User: The target is acetyl-CoA acetyltransferase from Bacillales.

Target sequence: MGIQAGMQQRVLYQADNQYVQNLKSVRHHLHNVCRQHVNQLVQVQTMDGQIVTGRILGCDRGLFYLGVQQHGGQRAFFGSSDEAILTLVLYELLVITLLYT

Starting nanobody, numbered sequentially: QLQLVESGGGLVQPGGSLRLSCEASGSISSYHMLAWYRQAPGKQRELVAWISNEYSTMYADSVKGRFTISRDNAKNTVYLQMNSLRPEDTAIYYCAAWRNDDRLLKGHWGKGTPVTVSS

Modelled complex:
């Protein structure tokens, strides 16, 4: 049957093809970084200027999982009851810096 | 409150296998991440593997190809199959469950089950 009368559609946004390809490339690259650096201590900088220190726990479906210590004391250890997981949007990440301890 | 109880640990020779189980007191299907961590003597607790509610998995490099995480939502149980065990796998193994509550996930932890790999 035909399209229902009175139904109207207007595209409000359509991503540019080059932009889509760049996003797919970044996604692939960041997933590789995640897989190769699980448990490693990093500093992450985001688009809105947030700077967070934590351990890489992995990536899944556009999300970046970072283990963080909630209390920040010198005696806090990752993997303890004080660890929380910060969920970041993968495409908002600007810099991931490996920290030496 | 969700309670997690690990079992299946023990003493095993290098090259051996163990299957760890983690039984939850309630439904695990609502938790975004279920994980196994381990803590060796003198070391910090580290992630071993996690499995999402959509069955995506992630493994630490040290266990890739040897360990397999799985879940059975009907039994509210998470498993860790550990093959080709090495002395450096000796640790207390902990089950954890993480729920998304805003952008910061708070974990629920089990008491741990010891695994010793030695001759």

Model: All structures and binding effects here are model predictions, so experiments might show something different.

User: The first variant carries p.Met58Arg and p.Leu105Val. Binder Met58, in CDR2, rests on target Arg35, Val38 and Gly58, while Leu105, in CDR3, packs against target Ile85 and shares a backbone hydrogen bond with it. Is the effect on affinity positive, negative or null?

Model: Strongly negative, in the prediction. No reliable pose emerges. Arginine may suit methionine's partly nonpolar site poorly, but either replacement could be responsible. The start remains the reference, meaning the best design so far.

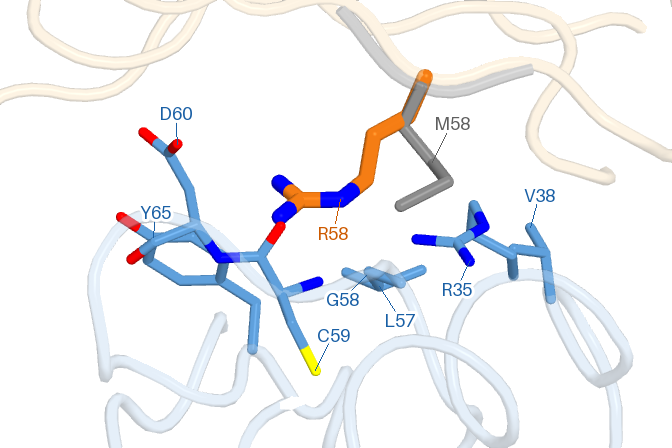
The p.Met58Arg variant is overlaid on the earlier pose, with the old side chain gray, the new one orange, and target residues including Arg35, Val38 and Gly58 blue. Here and below, any dashes link polar atoms that lie close in one sampled model; the description keeps to bonds found in a majority of the models.

User: Take p.Asn53Tyr with p.Met58Val in CDR2. Unlike Met58, binder Asn53 has no steady contact. Is this variant stronger or weaker than the reference?

Model: Weaker, as modelled, and its pose is uncertain. Short, branched valine may lack methionine's reach and flexibility, though the tyrosine could also contribute.

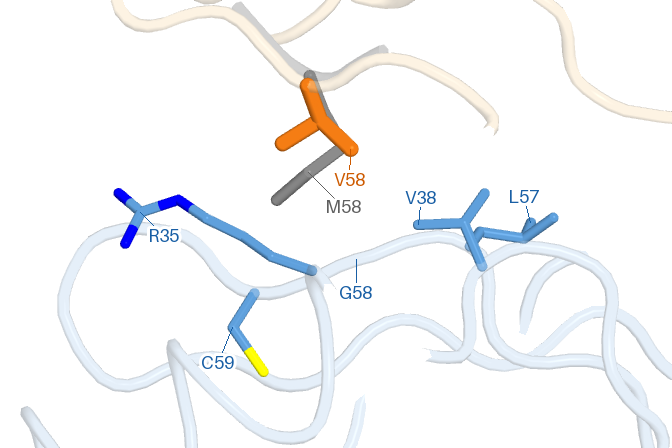
Replacement p.Met58Val is shown with target Arg35, Val38 and Gly58.

User: Binder Ser56, in CDR2, hydrogen-bonds to target Asp60, and Leu105 lies against target Ile85. If we make p.Ser56Asn and p.Leu105Asp, do we lose affinity?

Model: No, predicted affinity is about the same, and the reference stays. Asn56 keeps the Asp60 bond, while Asp105 keeps the backbone bond but loses the packing. Binder Asn100 gains packing and a hydrogen bond with target Tyr65, which may compensate.

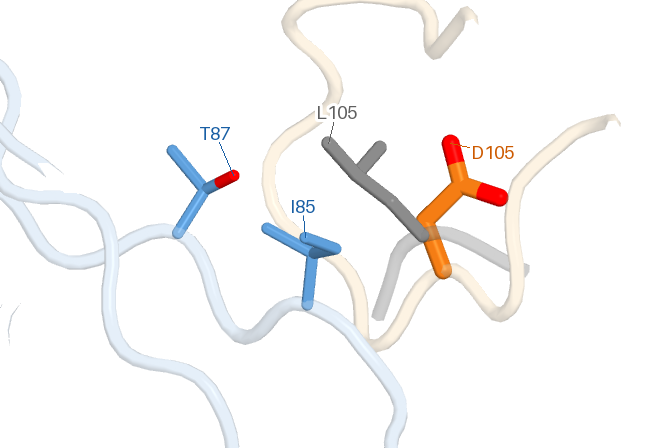
Replacement p.Leu105Asp is shown with target Ile85 and Thr87.

User: Binder Met33, in CDR1, contacts target Tyr65 and Ile85, while Asn53 has no steady partner. Is the version with p.Met33Glu and p.Asn53Phe a better binder?

Model: No, it is predicted to be far poorer, with no dependable pose. Burying a charge against those largely hydrophobic side chains is a plausible cause, although the phenylalanine's effect cannot be separated.

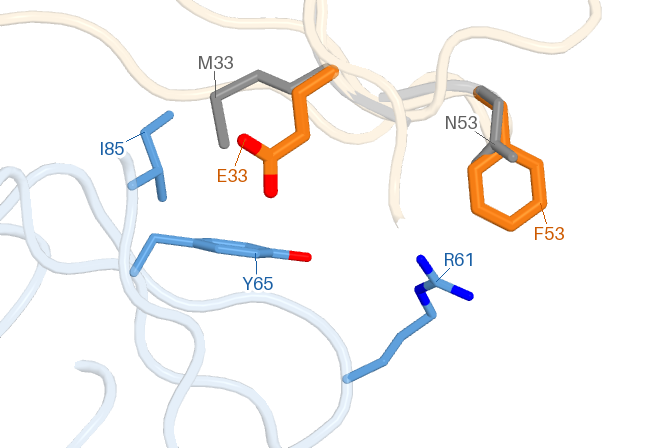
Replacements p.Met33Glu and p.Asn53Phe are overlaid on the earlier pose with target Arg61, Tyr65 and Ile85.

User: In CDR3, Trp98 covers target Glu83, Ala84 and Ile85, and binder Asp102 has no stable contact. Suppose we introduce p.Trp98Tyr and p.Asp102Gly. What happens to binding?

Model: It is expected to improve, and this variant becomes the reference. Tyr98 packs only against Ile85, and Gly102 grazes target Thr87. These contacts do not explain the gain; perhaps glycine lets the loop settle more easily.

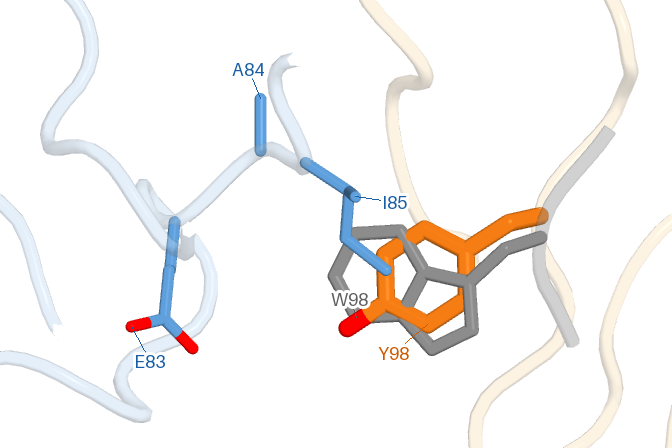
Replacement p.Trp98Tyr is shown with target Glu83, Ala84 and Ile85.

User: Binder Glu54 forms a salt bridge with target Arg61, Tyr59 brushes target Val38, and Tyr98 rests on target Ile85. True or false: with p.Glu54Asn, p.Tyr59Arg and p.Tyr98Ser, binding falls below the reference.

Model: True, far below in the prediction. The pose is unresolved, but removing both an acid beside Arg61 and an aromatic ring over Ile85 could be costly.

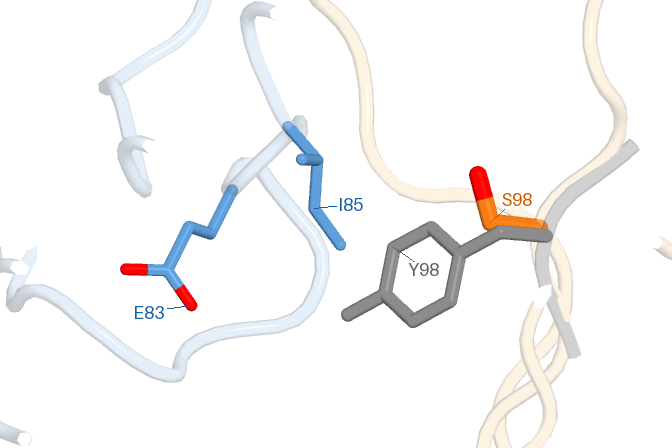
Replacement p.Tyr98Ser is overlaid on the earlier pose with target Glu83 and Ile85.

User: Binder Met33 touches target Tyr65 and Ile85, and Leu105 now packs against target Ile85 and Thr87. Is the effect of p.Met33Arg with p.Leu105Ala positive, negative or null?

Model: Negative, as computed. Arg33 keeps both contacts, but Ala105 retains only its backbone bond, and binder Arg103 loses a hydrogen bond to Thr87. Alanine is probably too small to replace leucine's packing, though Arg33 may share the blame.

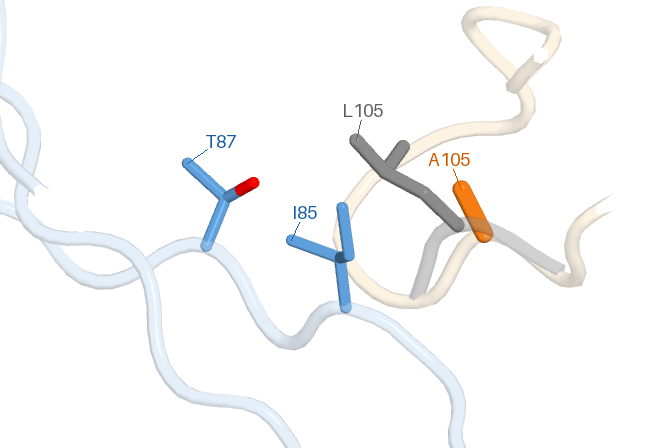
Replacement p.Leu105Ala is shown with target Ile85 and Thr87.

User: Binder Glu54 pairs with target Arg61, and Met58 lies on target Arg35, Val38 and Gly58. Is the variant with p.Glu54Val and p.Met58Trp stronger or weaker?

Model: Much weaker by prediction, without a trustworthy pose. Valine cannot form the salt bridge, and tryptophan may be too bulky for methionine's site.

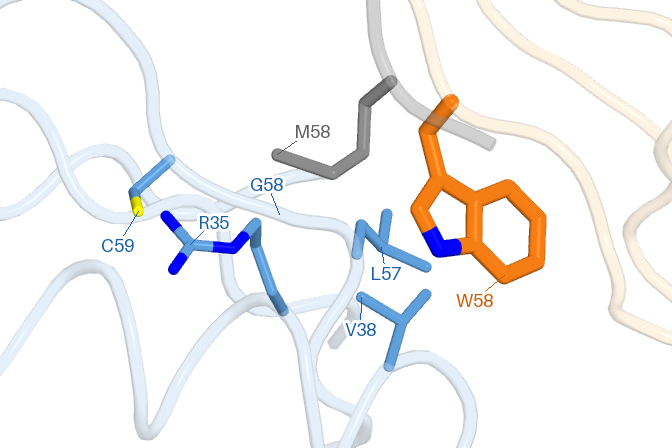
Replacement p.Met58Trp is shown with target Arg35, Val38 and Gly58.

User: Binder Gly102 grazes target Thr87. Its neighbour Arg103 hydrogen-bonds to target Gln50, packs against target Leu86 and holds Thr87 through its backbone. Do p.Gly102Val and p.Arg103Asn cost affinity?

Model: Yes, predicted affinity falls. Val102 has no steady contact and Asn103 only skims Leu86, suggesting that together they loosen the loop's hold on this target strand.

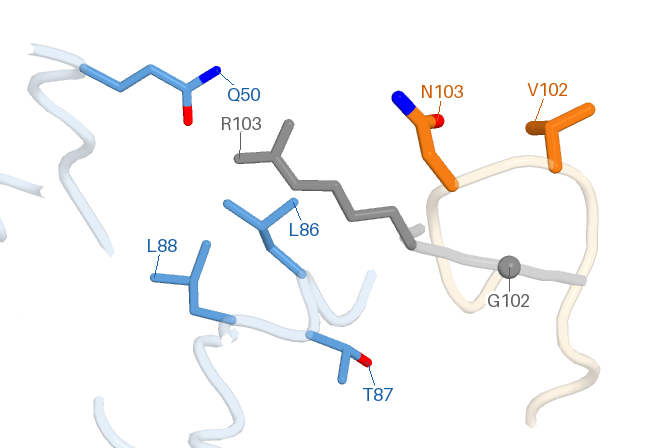
Replacements p.Gly102Val and p.Arg103Asn are shown with target Gln50, Leu86 and Thr87.

User: In CDR1, His32 hydrogen-bonds to target Tyr65, while binder Tyr98 sits on target Ile85. Do p.His32Phe and p.Tyr98Ile make a better binder?

Model: No, a much poorer one in the model, which cannot place it confidently. Phenylalanine lacks histidine's hydrogen-bonding nitrogens, and isoleucine lacks a flat ring; either loss may matter.

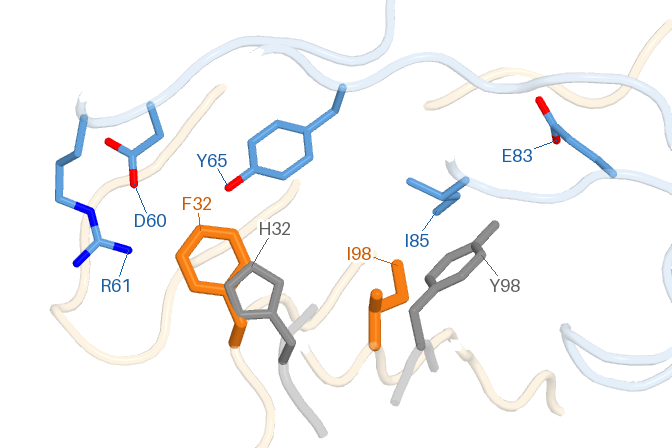
Replacements p.His32Phe and p.Tyr98Ile are shown with target Tyr65 and Ile85.

User: Binder Asn53 has no steady partner, while Glu54 packs and pairs with target Arg61. Suppose we make p.Asn53Glu and p.Glu54Gly. How does binding respond?

Model: It is predicted to improve, making this the reference. Glu53 takes over the salt bridge, and Gly54 has no stable contact. Position 53 may offer a better approach to Arg61, or glycine may relax the turn.

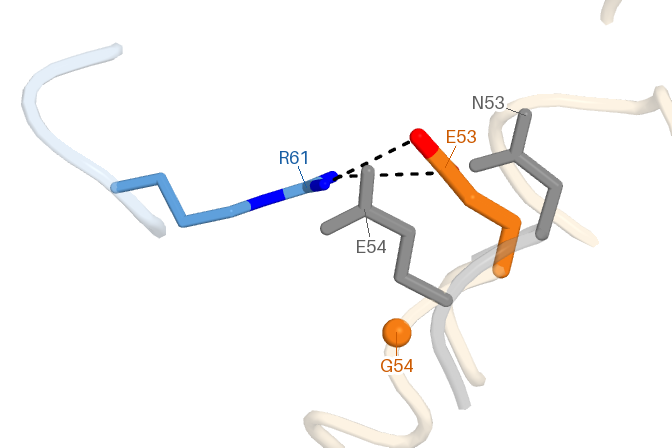
Replacements p.Asn53Glu and p.Glu54Gly are shown with target Arg61.

User: Binder Glu53 now pairs with target Arg61, and Ser56 bonds to target Asp60. True or false: with p.Glu53Asp and p.Ser56Met, the nanobody binds less well.

Model: True, far less well as modelled. Asp53 keeps the salt bridge but sits near Asp60, where like charges probably repel. Met56 loses the hydrogen bond and only brushes target His31, Arg35 and Asp60. Binder Met58 trades target Val38 for Cys59, and a new bond from binder Ser52 to Asp60 apparently cannot compensate.

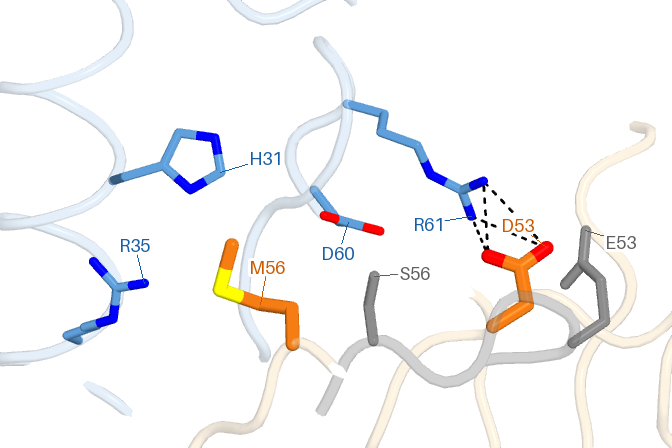
Replacements p.Glu53Asp and p.Ser56Met are shown with target His31, Arg35, Asp60 and Arg61.

User: Consider p.Glu53Asn and p.Leu105Asp, replacing the acid at target Arg61 and the leucine on target Ile85 and Thr87. Is the effect positive, negative or null?

Model: The computed effect is strongly negative. Asn53 reduces the salt bridge to a hydrogen bond, and Asp105 keeps only its backbone bond. Binder Arg45 and Arg103 lose bonds to target Arg55 and Thr87, respectively. Since Asp105 is tolerated alongside Asn56, the lost charge pairing may matter more, though the backgrounds differ.

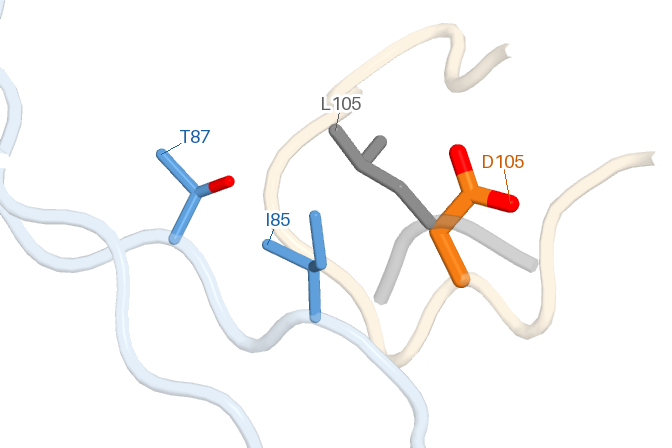
Replacement p.Leu105Asp is shown with target Ile85 and Thr87.

User: Binder Gly54 and Asn100 lack steady contacts, and Tyr98 touches target Ile85. Is the variant with p.Gly54Glu, p.Tyr98Trp and p.Asn100Lys stronger or weaker?

Model: Stronger by prediction, so it becomes the reference. Glu54 joins Glu53 at target Arg61, Trp98 spreads across target Glu83, Ala84 and Ile85, and Lys100 finds no steady partner. Among other shifts, binder Leu105 reaches target Tyr65 and binder Met33 leaves Ile85. The added salt bridge and broader ring may both help, but neither is isolated.

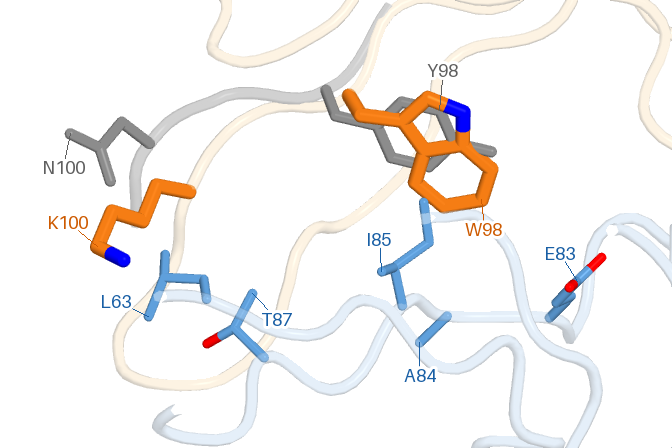
Replacements p.Tyr98Trp and p.Asn100Lys are shown with target Glu83, Ala84 and Ile85.

User: Binder Tyr31 has no stable contact, Met33 rests on target Tyr65, and Trp98 spans target Glu83 to Ile85. If we make p.Tyr31Phe, p.Met33Arg and p.Trp98Tyr, do we lose affinity?

Model: Yes, predicted affinity falls sharply. Phe31 stays unengaged and Tyr98 packs only against Ile85. Arg33 gains a salt bridge with target Asp60 and a hydrogen bond to Tyr65, but binder His32 loses its bond to target Arg61 and its packing against Tyr65. Arginine may disturb its neighbour more than its new bonds repay.

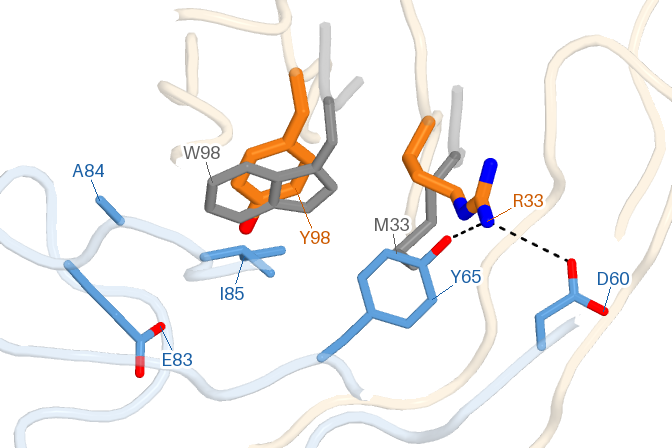
Replacements p.Met33Arg and p.Trp98Tyr are shown with target Asp60, Tyr65 and Ile85.

User: Binder Asp101 has no steady contact, while Leu105 packs against target Tyr65, Ile85 and Thr87. Is the version with p.Asp101Gly and p.Leu105Ala a better binder?

Model: No, it is modelled as far poorer. Gly101 gains no partner and Ala105 keeps only its backbone bond. Despite some gains elsewhere, binder Trp98 loses target Glu83 and Ala84, and binder Arg103 loses a bond to Thr87. Less packing and more flexibility may together unsettle CDR3.

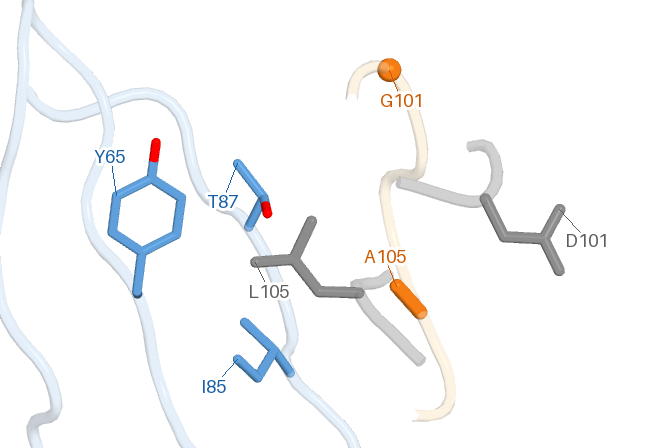
Replacements p.Asp101Gly and p.Leu105Ala are shown with target Tyr65, Ile85 and Thr87.

User: Which design ranks highest overall?

Model: The current reference, predicted to bind far better than the start. Its net replacements are p.Asn53Glu, p.Asn100Lys and p.Asp102Gly.

Its sequence: QLQLVESGGGLVQPGGSLRLSCEASGSISSYHMLAWYRQAPGKQRELVAWISEEYSTMYADSVKGRFTISRDNAKNTVYLQMNSLRPEDTAIYYCAAWRKDGRLLKGHWGKGTPVTVSS

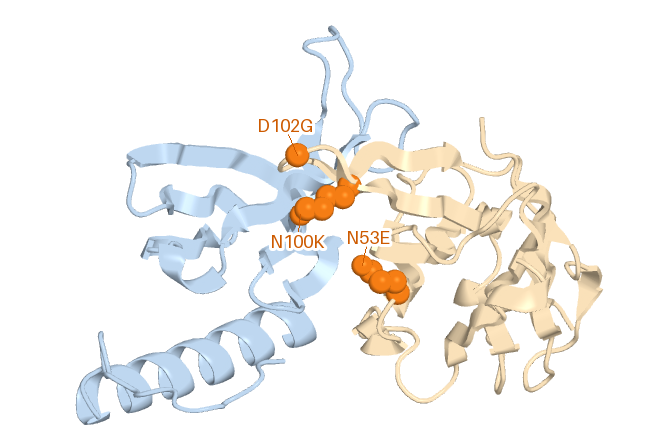
The whole final complex shows the target in pale blue, the binder in pale orange, and side chains differing from the start as orange spheres.

User: What does this target want from a binder?

Model: In CDR2, the predictions favor glutamates at 53 and 54 facing target Arg61, a small hydrogen-bonding residue at 56 for target Asp60, and flexible Met58 against target Arg35 and Val38. In CDR1, they favor His32 and uncharged Met33 at target Tyr65.

In CDR3, they favor an aromatic ring at 98 and leucine at 105 over target Ile85, with Gly102 beside Arg103, whose backbone pairs with target Thr87. Binder Gln44, Arg45, Leu47, Trp50, Lys64 and Leu104 also make contacts, but are never varied.

Because the replacements come in groups, each preference is an inference. The predictions argue against charge at binder position 33, arginine, valine or tryptophan at 58, nonaromatic residues at 98, alanine at 105, and an acid crowding target Asp60.